# Reading a nanobody interface, change by change

The starting design is a 125-residue nanobody modelled against a tRNA-uridine aminocarboxypropyltransferase from the PVC group, possibly a single domain of it. All structures and binding effects here are computed, not measured.

Target sequence: MSASHPPTIIVVHPKERKSKCTVQPLRQRDDFVFWKFPRKESEKLTSYVRLGMGGPEISRADAEQGLLVLDGTWRLAEKMEADYQELPVRSLPVWETAYPRVSKQFEDPTAGLATIEAIFIAYHLMGYETEGLLDGYYWADEFLKRNQERLALSE

Starting nanobody: QVQLVESGGGSVQAGGSLRLSCAASGNLSDFYIMGWFRQGPGKEREGVASIYIRSGLTYYTDSVKGRFTISQDNAKNTIYLQMNSLKPEDTAMYFCAGRRKDDDDSYPYLGLDYWGRGTQVTVSS

This is the structural model for those sequences.
């Protein structure tokens, strides 16, 4: 069957540094829609969940929903969240990032995921097709290696 | 080293109310987000409510929306969960959790790194 889910919406803050944007390769895909923050149109989003912190963990129960993702720094994401606070929030389980960071404060086991890594995990848990998703991600092989036991558990 | 300590759990009849508290041993302003999670018998842990500490923005899972209210008191370094119109399906161990700020210039999608030990809420029909 053809894809049965809405396109994934990625909301990008104009001050986000493009050199750190792991989702740029997705712009050429038809199943991703990029929105520039702030969005002037106030279209009502129905059947979407927002990837974030503090909500229920994302799962196959969300498979018919579209996914909305905020791409920006912690401070910029906080500003964007106000515009999407009415969407249900879904969180991710702890997986290991392969994305190198300059901050030494991220050496603990809860180090943050790159945006493309977060989308991959969400797709995997929702039962979405992940083939080709990481093709433009430089650290893809390391990311998959670090999480291979977690990936095997879902088979 | 920050500790999160929940209180206010107990037994109550359906339709009743409880107020949970989560006291942080450090400053709430050190957190980006805090929230309440619950795990019922034989069920997966689920998020219930969360609050962004700086902005005050909140999120609620659908099953509690309109009945539960999360709030913060920065002077007491405490968050609260006011639970009204309780139902038997709200019976669970309730956990306070949070994610501390860092200075990373990317928005990481994180697991919460601080968890309390939980407080039991039991709602009888």
């Amino acid at each position: 069957m053809s894809a049965s889910h809405p396109p994934t919406i990625i909301v990008v803050h104009p001050k986000e540094r493009k050199s750190k944007c792991t989702v740029q390769p997705l712009r050429q895909r038809d199943d991703f829609v990029f929105w520039k923050f702030p969005r002037k149109e106030s279209e009502k989003l129905t059947s979407y969940v927002r990837l974030g912190m503090g909500g229920p963990e994302i799962s196959r129960a969300d498979a018919e929903q579209g996914l909305l993702v905020l791409d920006g720094t912690w401070r910029l994401a906080e500003k964007m969240e106000a515009d999407y606070q009415e969407l249900p929030v879904r969180s991710l389980p702890v997986w290991e990032t392969a994305y190198p960071r300059v901050s030494k404060q991220f050496e603990d086991p809860t180090a943050g995921l790159a945006t493309i890594e977060a989308i991959f995990i969400a797709y995997h848990l929702m039962g979405y097709e992940t083939e080709g998703l990481l093709d433009g991600y430089y650290w893809a092989d390391e990311f998959l290696k670090r999480n291979q036991e977690r990936l095997a558990l879902s088979e | 080293q920050v500790q999160l300590v929940e209180s206010g759990g107990g037994s109550v009849q359906a339709g009743g109310s409880l107020r949970l508290s989560c006291a942080a041993s450090g400053n709430l302003s050190d957190f980006y987000i805090m929230g309440w999670f619950r795990q019922g018998p034989g069920k997966e842990r689920e998020g219930v409510a969360s609050i962004y500490i700086r902005s005050g923005l909140t999120y609620y899972t659908d099953s509690v929306k309109g009945r539960f209210t999360i709030s913060q008191d920065n002077a007491k370094n405490t968050i609260y969960l006011q639970m009204n119109s309780l139902k038997p399906e709200d019976t669970a161990m309730y956990f306070c959790a949070g994610r501390r700020k860092d200075d990373d210039d990317s928005y990481p999608y994180l697991g919460l790194d601080y968890w309390g030990r939980g407080t039991q809420v039991t709602v009888s029909s």

Numbering runs sequentially along each chain, without an antibody scheme. The binder's CDR1 touches target Met53 and Trp74, while CDR2 lies along the Gly54 loop and helical Glu78 and Glu81. In CDR3, Asp105 pairs with target Lys20, Tyr109 rests on target Leu51 and Val69, and Leu110 meets target Trp74, Ala111 and Gly112.

Every change is made in the binder, and each variant is compared with the baseline, the best design so far.

## Arginine 99 to valine, tyrosine 107 to valine

What happens to predicted binding with these two valines? It is roughly unchanged, and the baseline stays.

Val99 still touches target Trp74 but loses arginine's Met53 contact and hydrogen bond to the Thr110 backbone. Val107 trades target Gly72 and Thr73 for packing and a backbone bond with Trp74. The pose shifts, and gains may offset losses.

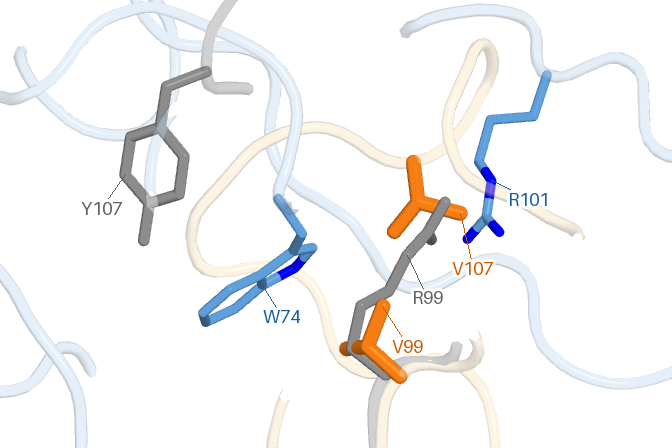
Valines replacing Arg99 and Tyr107 near target Trp74 and Arg101, with the old binder overlaid on the new pose (old side chains gray, new orange, target blue). Dashes in these pictures mark polar contacts in a single prediction; a bond that most other predictions lack is treated as absent in the text.

## Leucine 110 to glycine, glycine 111 to proline

Is predicted binding diminished in the Gly110/Pro111 variant? No, it is greatly enhanced, and this becomes the baseline.

Gly110 gives up leucine's packing on target Trp74, Ala111 and Gly112. Pro111 settles against target Val94 and Thr110, which glycine only grazed, and binder Tyr109 gains a backbone bond with target Leu113. Less bulk beside a stiffer backbone may seat the loop better, though neither change is tested alone.

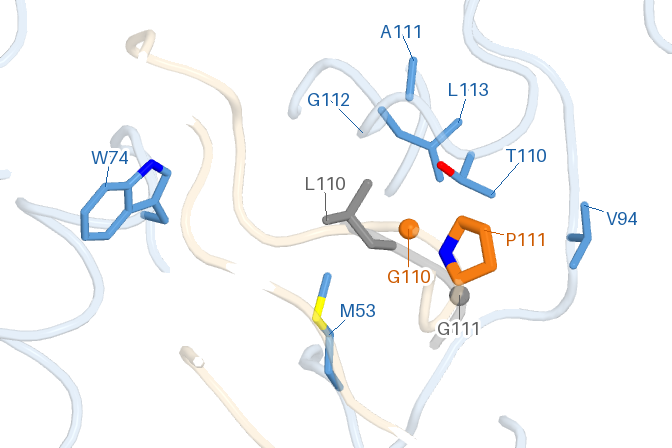
Leucine 110 to glycine and glycine 111 to proline, near target Trp74, Val94 and Thr110.

## Tyrosine 32 to lysine, arginine 54 to serine

Is the computed effect of Lys32 with Ser54 enhancing, neutral or detrimental? Detrimental.

In the baseline, Tyr32 packs on target Met53, Glu78 and Glu81 and hydrogen-bonds to Glu81, while Arg54 forms a salt bridge with Glu78. In the shifted pose, Lys32 packs only on target Trp74, and Ser54 skims it. Losing both holds on the acidic helix probably matters.

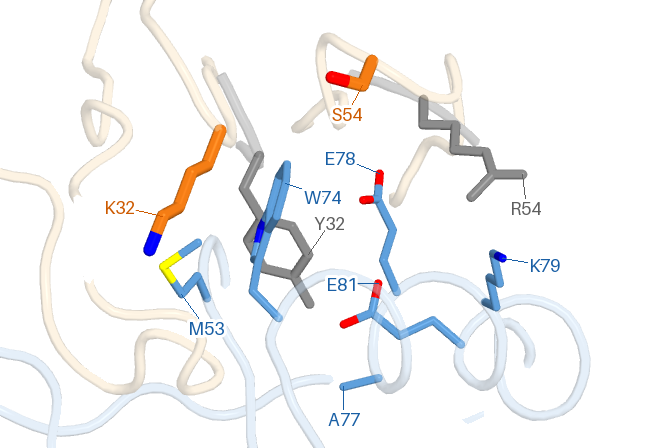
Tyrosine 32 to lysine and arginine 54 to serine, near target Trp74, Glu78 and Glu81.

## Arginine 54 to methionine, arginine 99 to glutamate

Do Met54 and Glu99 reduce predicted binding? Yes, sharply.

No reliable pose emerges, so the new contacts are unknown. Methionine cannot reproduce Arg54's salt bridge with target Glu78, nor can glutamate donate Arg99's hydrogen bond to the target Thr110 backbone. Removing positive charge near an acidic patch may contribute.

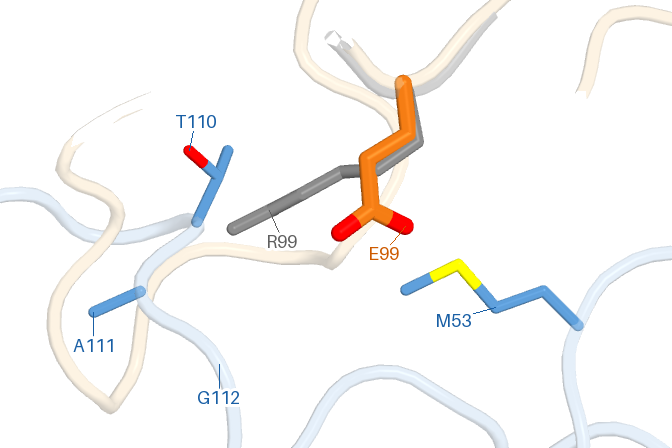
Arginine 99 to glutamate, overlaid on the earlier pose near target Met53 and Thr110.

## Serine 55 to threonine, tyrosine 109 to phenylalanine

How does modelled binding respond to Thr55 and Phe109? It gets much weaker.

The complex cannot be placed with confidence. Ser55 only brushes target Glu81, whereas Tyr109 packs among target Leu51, Gly52, Val69, Leu113 and Ala118 and hydrogen-bonds to the Leu70 backbone. Phenylalanine's missing hydroxyl is a plausible cost, but threonine may share responsibility.

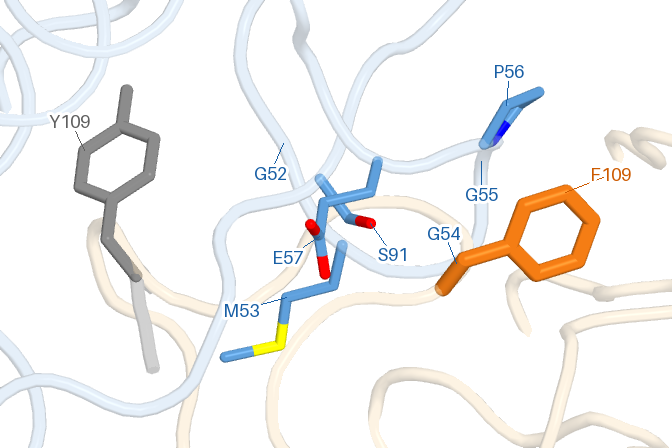
Tyrosine 109 to phenylalanine, overlaid on the earlier pose near target Gly52, Met53 and Gly54.

## Aspartate 102 to asparagine, tyrosine 107 to serine

Is expected binding diminished with Asn102 and Ser107? No, it is enhanced, and both changes carry forward.

Position 102 loses a backbone hydrogen bond to target Trp74. Ser107 exchanges tyrosine's broad contacts, including target Gly72, Thr73 and Tyr99, for packing on Thr115. Binder Tyr32 and Arg99 gain contact with target Trp74. A smaller residue may ease the fit, although the contacts alone do not explain the gain.

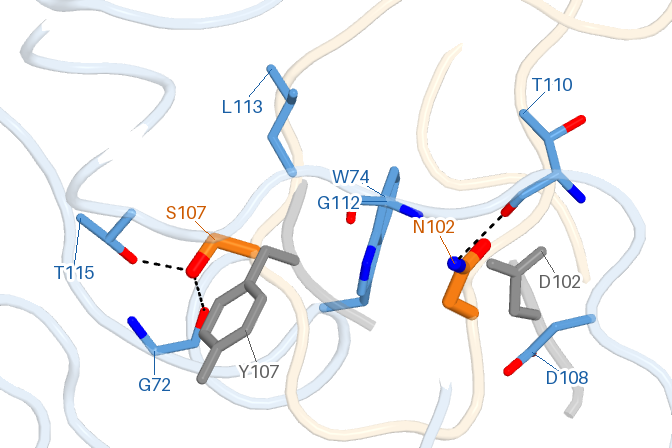
Tyrosine 107 to serine and aspartate 102 to asparagine, near target Trp74, Leu113 and Thr115.

## Serine 106 to asparagine, tyrosine 109 to leucine

How would you classify the predicted effect of Asn106 with Leu109? Strongly detrimental.

Position 106 leaves target Tyr99 and forms backbone bonds with Thr73 and Trp74. Leu109 keeps target Leu51 and Gly52 but loses Val69, Ala118 and the Leu70 hydrogen bond. Leucine probably falls short in a pocket that tyrosine fills.

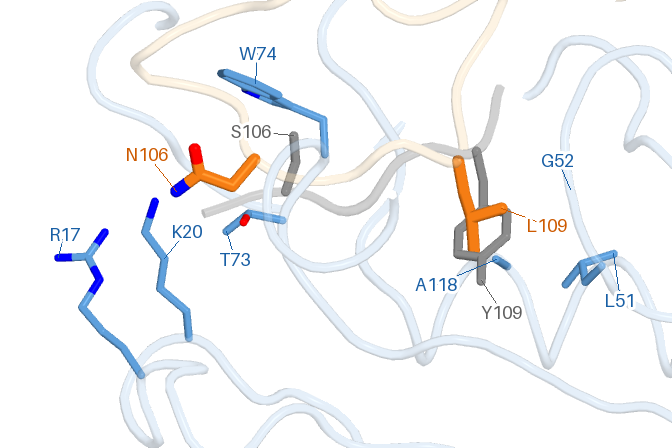
Tyrosine 109 to leucine and serine 106 to asparagine, near target Leu51, Thr73 and Trp74.

## Isoleucine 33 to phenylalanine, aspartate 104 to valine

Do Phe33 and Val104 reduce computed binding? Yes, they do.

Phe33 packs on target Met53 as isoleucine does, and Val104 turns a glancing contact into packing on target Arg101 and Ser103. However, binder Tyr32 loses target Glu78 and Glu81, with binder Tyr52 picking up both. The larger ring may disturb its neighbor.

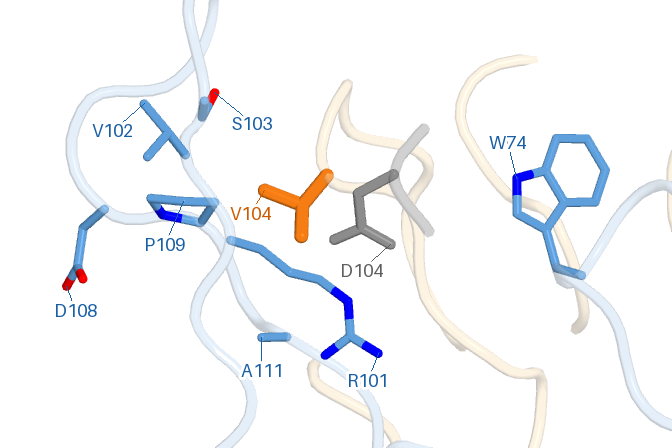
Aspartate 104 to valine, near target Arg101, Val102 and Ser103.

## Isoleucine 33 to asparagine, aspartate 103 to leucine

What happens to predicted binding with Asn33 and Leu103? It weakens greatly.

The variant has no dependable pose. In the baseline, Ile33 lies against target Met53 and Asp103 forms a salt bridge with target Arg75. A polar amide beside methionine and a hydrocarbon beside arginine are both plausible mismatches.

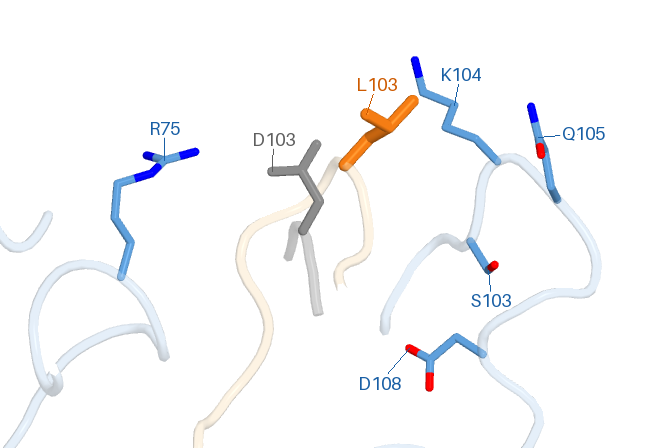
Aspartate 103 to leucine, near target Arg75, Lys104 and Gln105.

## Isoleucine 33 to tryptophan, serine 106 to tyrosine

Is modelled binding diminished in the Trp33/Tyr106 variant? Yes, severely.

Large rings replace smaller side chains that touch target Met53 and Tyr99, respectively. Crowding is possible at either site, but the pose is too uncertain to tell.

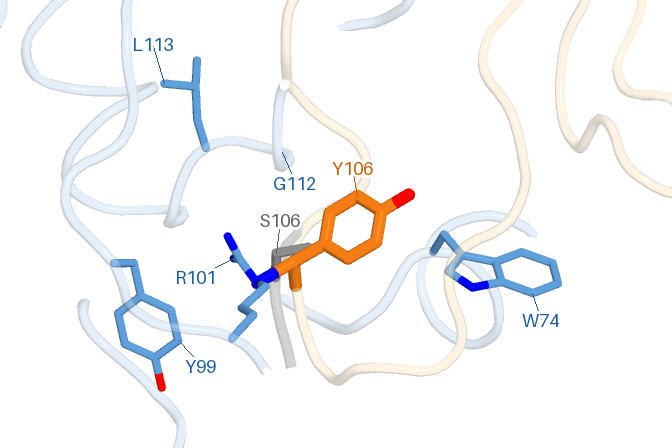
Serine 106 to tyrosine, near target Trp74, Tyr99 and Arg101.

## Asparagine 102 to aspartate, glycine 110 to leucine

Are Asp102 and Leu110 predicted to be enhancing, neutral or detrimental? Detrimental, by a wide margin.

Position 102 goes from grazing the target to making no lasting contact. Leu110 packs on target Ala111 and Gly112, but the pose moves and binder Tyr32 loses target Met53, Glu78 and Glu81. Restored bulk at 110 may push the binder out of place.

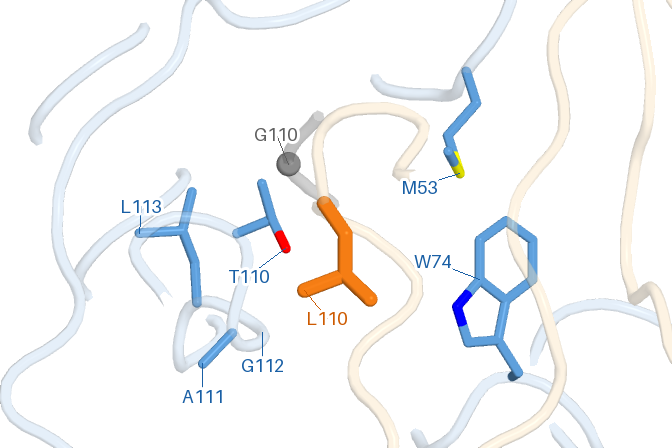
Glycine 110 to leucine, near target Trp74, Ala111 and Gly112.

## Asparagine 102 to aspartate, aspartate 113 to asparagine

Do Asp102 and Asn113 reduce predicted binding? No, they increase it, giving a new baseline.

Asp102, previously a barely engaged asparagine, takes over the salt bridge to target Arg75 from binder Asp103. Asn113 packs on target Thr110 as aspartate does, and binder Asp104 gains hydrogen bonds to target Trp74 and Gly112. Moving the negative charge may organize the loop better. The result also points to Leu110 as the previous variant's likelier problem.

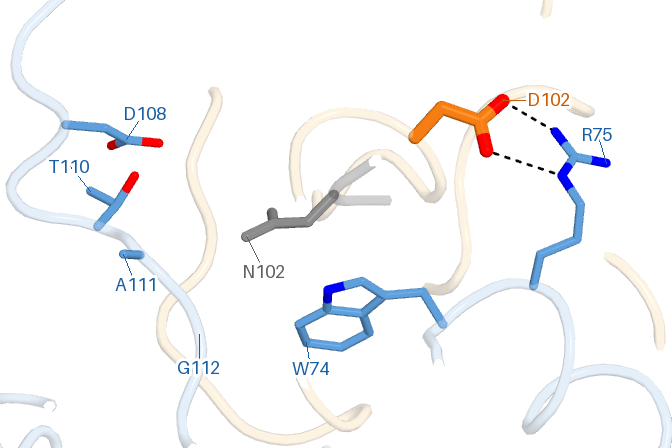
Asparagine 102 to aspartate, near target Trp74, Arg75 and Thr110.

## Serine 107 to tyrosine, proline 108 to isoleucine

What happens to computed binding with Tyr107 and Ile108? It drops steeply.

Tyr107 reaches target Tyr99 and Arg101 but gives up serine's hydrogen bonds to the Leu113 backbone and packing on Thr115. Ile108 adds target Leu70 and Thr73 to proline's Trp74 and Ala77 contacts. The salt bridge to target Arg75 disappears, suggesting that extra packing costs the loop its shape.

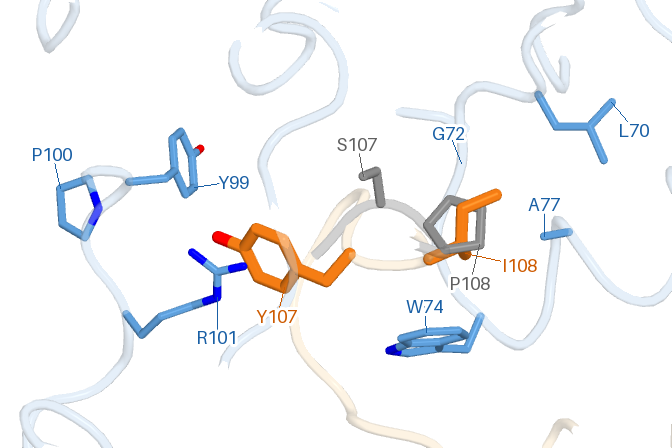
Serine 107 to tyrosine and proline 108 to isoleucine, near target Leu70, Trp74 and Tyr99.

## Tyrosine 52 to tryptophan, tyrosine 109 to tryptophan

Is expected binding diminished with these two tryptophans? Yes, greatly.

Trp52 loses tyrosine's bond to the target Met53 backbone and spreads over Trp74, Glu78 and Glu81. Trp109 still hydrogen-bonds to target Leu70 but loses the other pocket contacts as the pose shifts. The larger rings may not fit where the tyrosines sit.

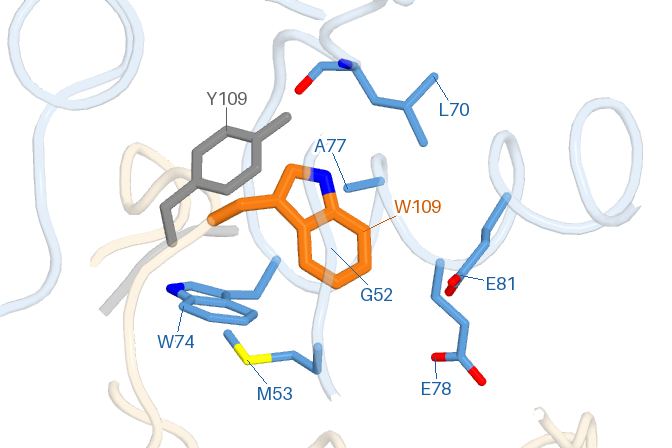
Tyrosine 109 to tryptophan, near target Gly52, Leu70 and Trp74.

## Glycine 110 to glutamate, leucine 112 to phenylalanine

How do Glu110 and Phe112 rate for predicted affinity? Highly detrimental.

Where glycine makes only light contact, Glu110 packs on target Trp74, Ala111 and Gly112 and bonds to the Gly112 backbone. Phe112 retains leucine's contact with target Met53. Binder Arg99 loses its bond to target Thr110, again consistent with crowding at 110.

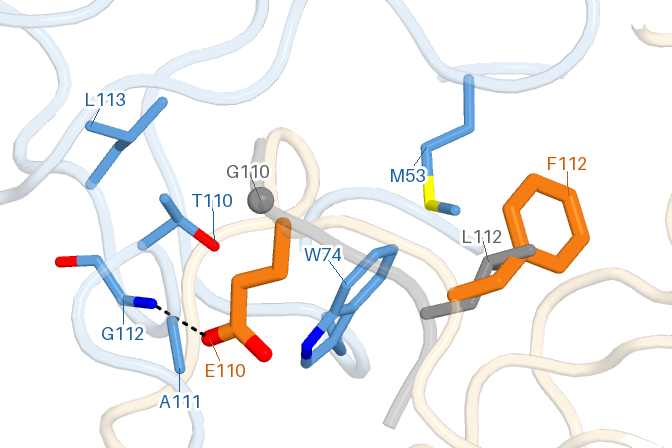
Glycine 110 to glutamate and leucine 112 to phenylalanine, near target Met53, Trp74 and Gly112.

## Serine 55 to phenylalanine, glycine 110 to arginine

Do Phe55 and Arg110 reduce modelled binding? Yes, substantially.

Phe55 packs on target Glu78, whereas serine only skims Glu81. Arg110 presses on target Gly112, and binder Arg99 loses target Trp74. Nonpolar, acidic and basic replacements for Gly110 all accompany large losses, implicating size or backbone freedom more than charge.

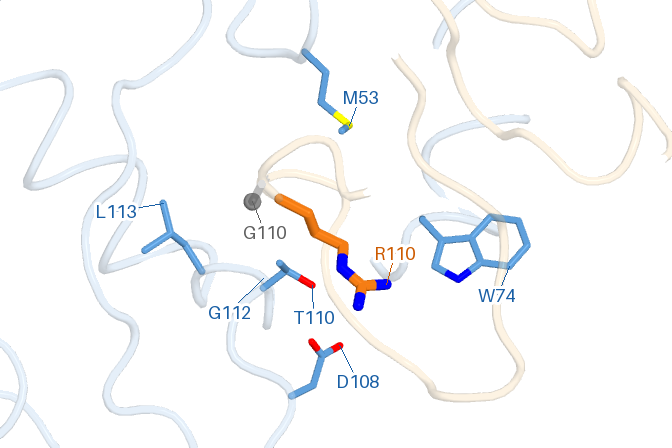
Glycine 110 to arginine, near target Trp74, Thr110 and Gly112.

## Serine 50 to threonine, tyrosine 109 to phenylalanine

What becomes of predicted binding with Thr50 and Phe109? It gets weaker.

Thr50 packs on target Gly54 in place of serine's hydrogen bond to that backbone. Phe109 keeps the pocket contacts and adds target Leu92, but lacks the Leu70 bond. Packing apparently fails to repay the two lost bonds. The drop is milder than with Thr55 and Phe109, though the baseline also differs.

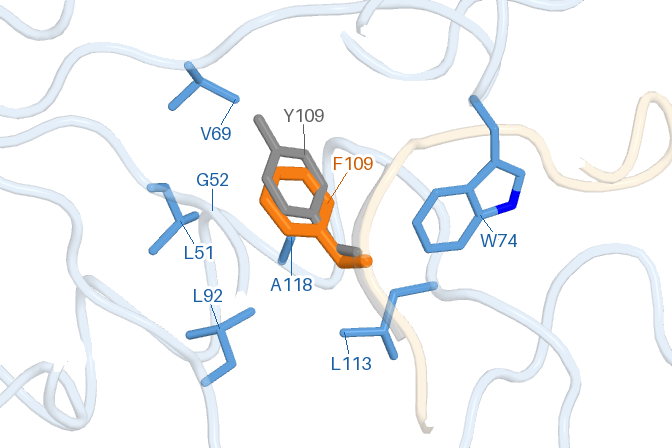
Tyrosine 109 to phenylalanine, near target Leu51, Val69 and Leu92.

## Aspartate 102 to tyrosine, proline 108 to threonine

Is computed binding diminished in the Tyr102/Thr108 variant? Yes, markedly.

Tyr102 trades the salt bridge with target Arg75 for a backbone hydrogen bond to Trp74. Thr108 keeps proline's contacts with target Trp74 and Ala77, but binder Arg99 and Ser106 each lose a hydrogen bond. Lost charge pairing and a looser loop could both contribute.

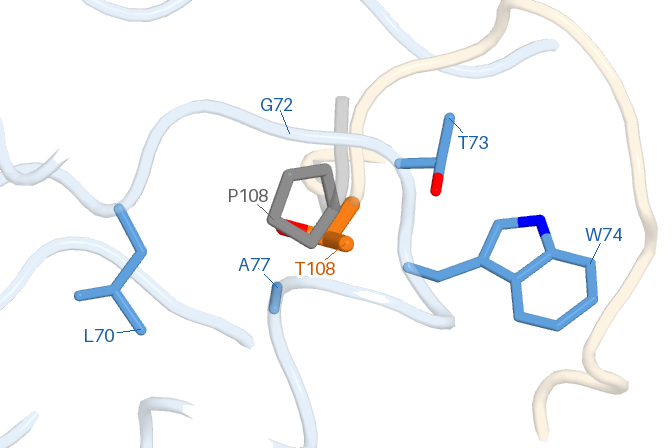
Proline 108 to threonine, near target Thr73, Trp74 and Ala77.

## The best design and what the target wants

The best design carries tyrosine 107 to serine, leucine 110 to glycine, glycine 111 to proline and aspartate 113 to asparagine, with position 102 back at aspartate. Its interface is confidently modelled, and it is predicted to bind far better than the start.

Final nanobody: QVQLVESGGGSVQAGGSLRLSCAASGNLSDFYIMGWFRQGPGKEREGVASIYIRSGLTYYTDSVKGRFTISQDNAKNTIYLQMNSLKPEDTAMYFCAGRRKDDDDSSPYGPLNYWGRGTQVTVSS

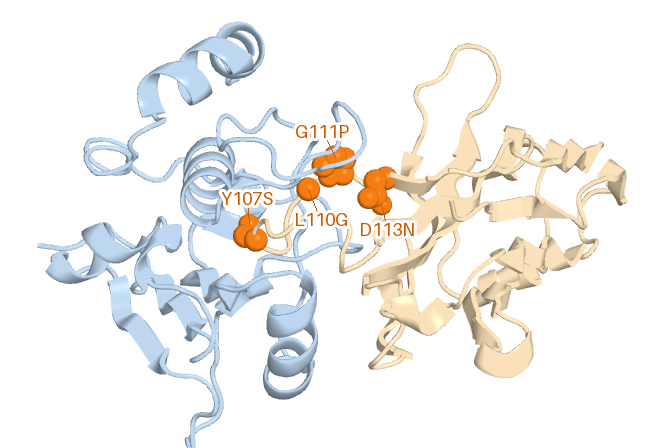
The whole final complex, with the target pale blue, the binder pale orange and side chains that differ from the start as orange spheres.

Because changes come in pairs, preferences at single positions are inferences. The predictions favor tyrosine at binder position 109, whose ring fills the target's Leu51, Val69 and Ala118 pocket while its hydroxyl reaches the Leu70 backbone. Around it they favor compact residues: Ser107 bonding to target Leu113, Pro108 against target Trp74, glycine at 110, and Pro111 on target Val94 and Thr110.

At the edges, they favor binder Asp102 and Asp105 opposite target Arg75 and Lys20, with Arg54 and Lys101 near target Glu78. Binder Tyr32 and Ile33 cover target Met53, while Ser50 and Tyr52 bond to that loop's backbone.

The predictions disfavor bulk at binder positions 33, 107 and 110, replacing Tyr109 or Pro108, and stripping charges that pair with the target. Extra packing repeatedly accompanies weaker predicted binding when existing hydrogen bonds or salt bridges are lost.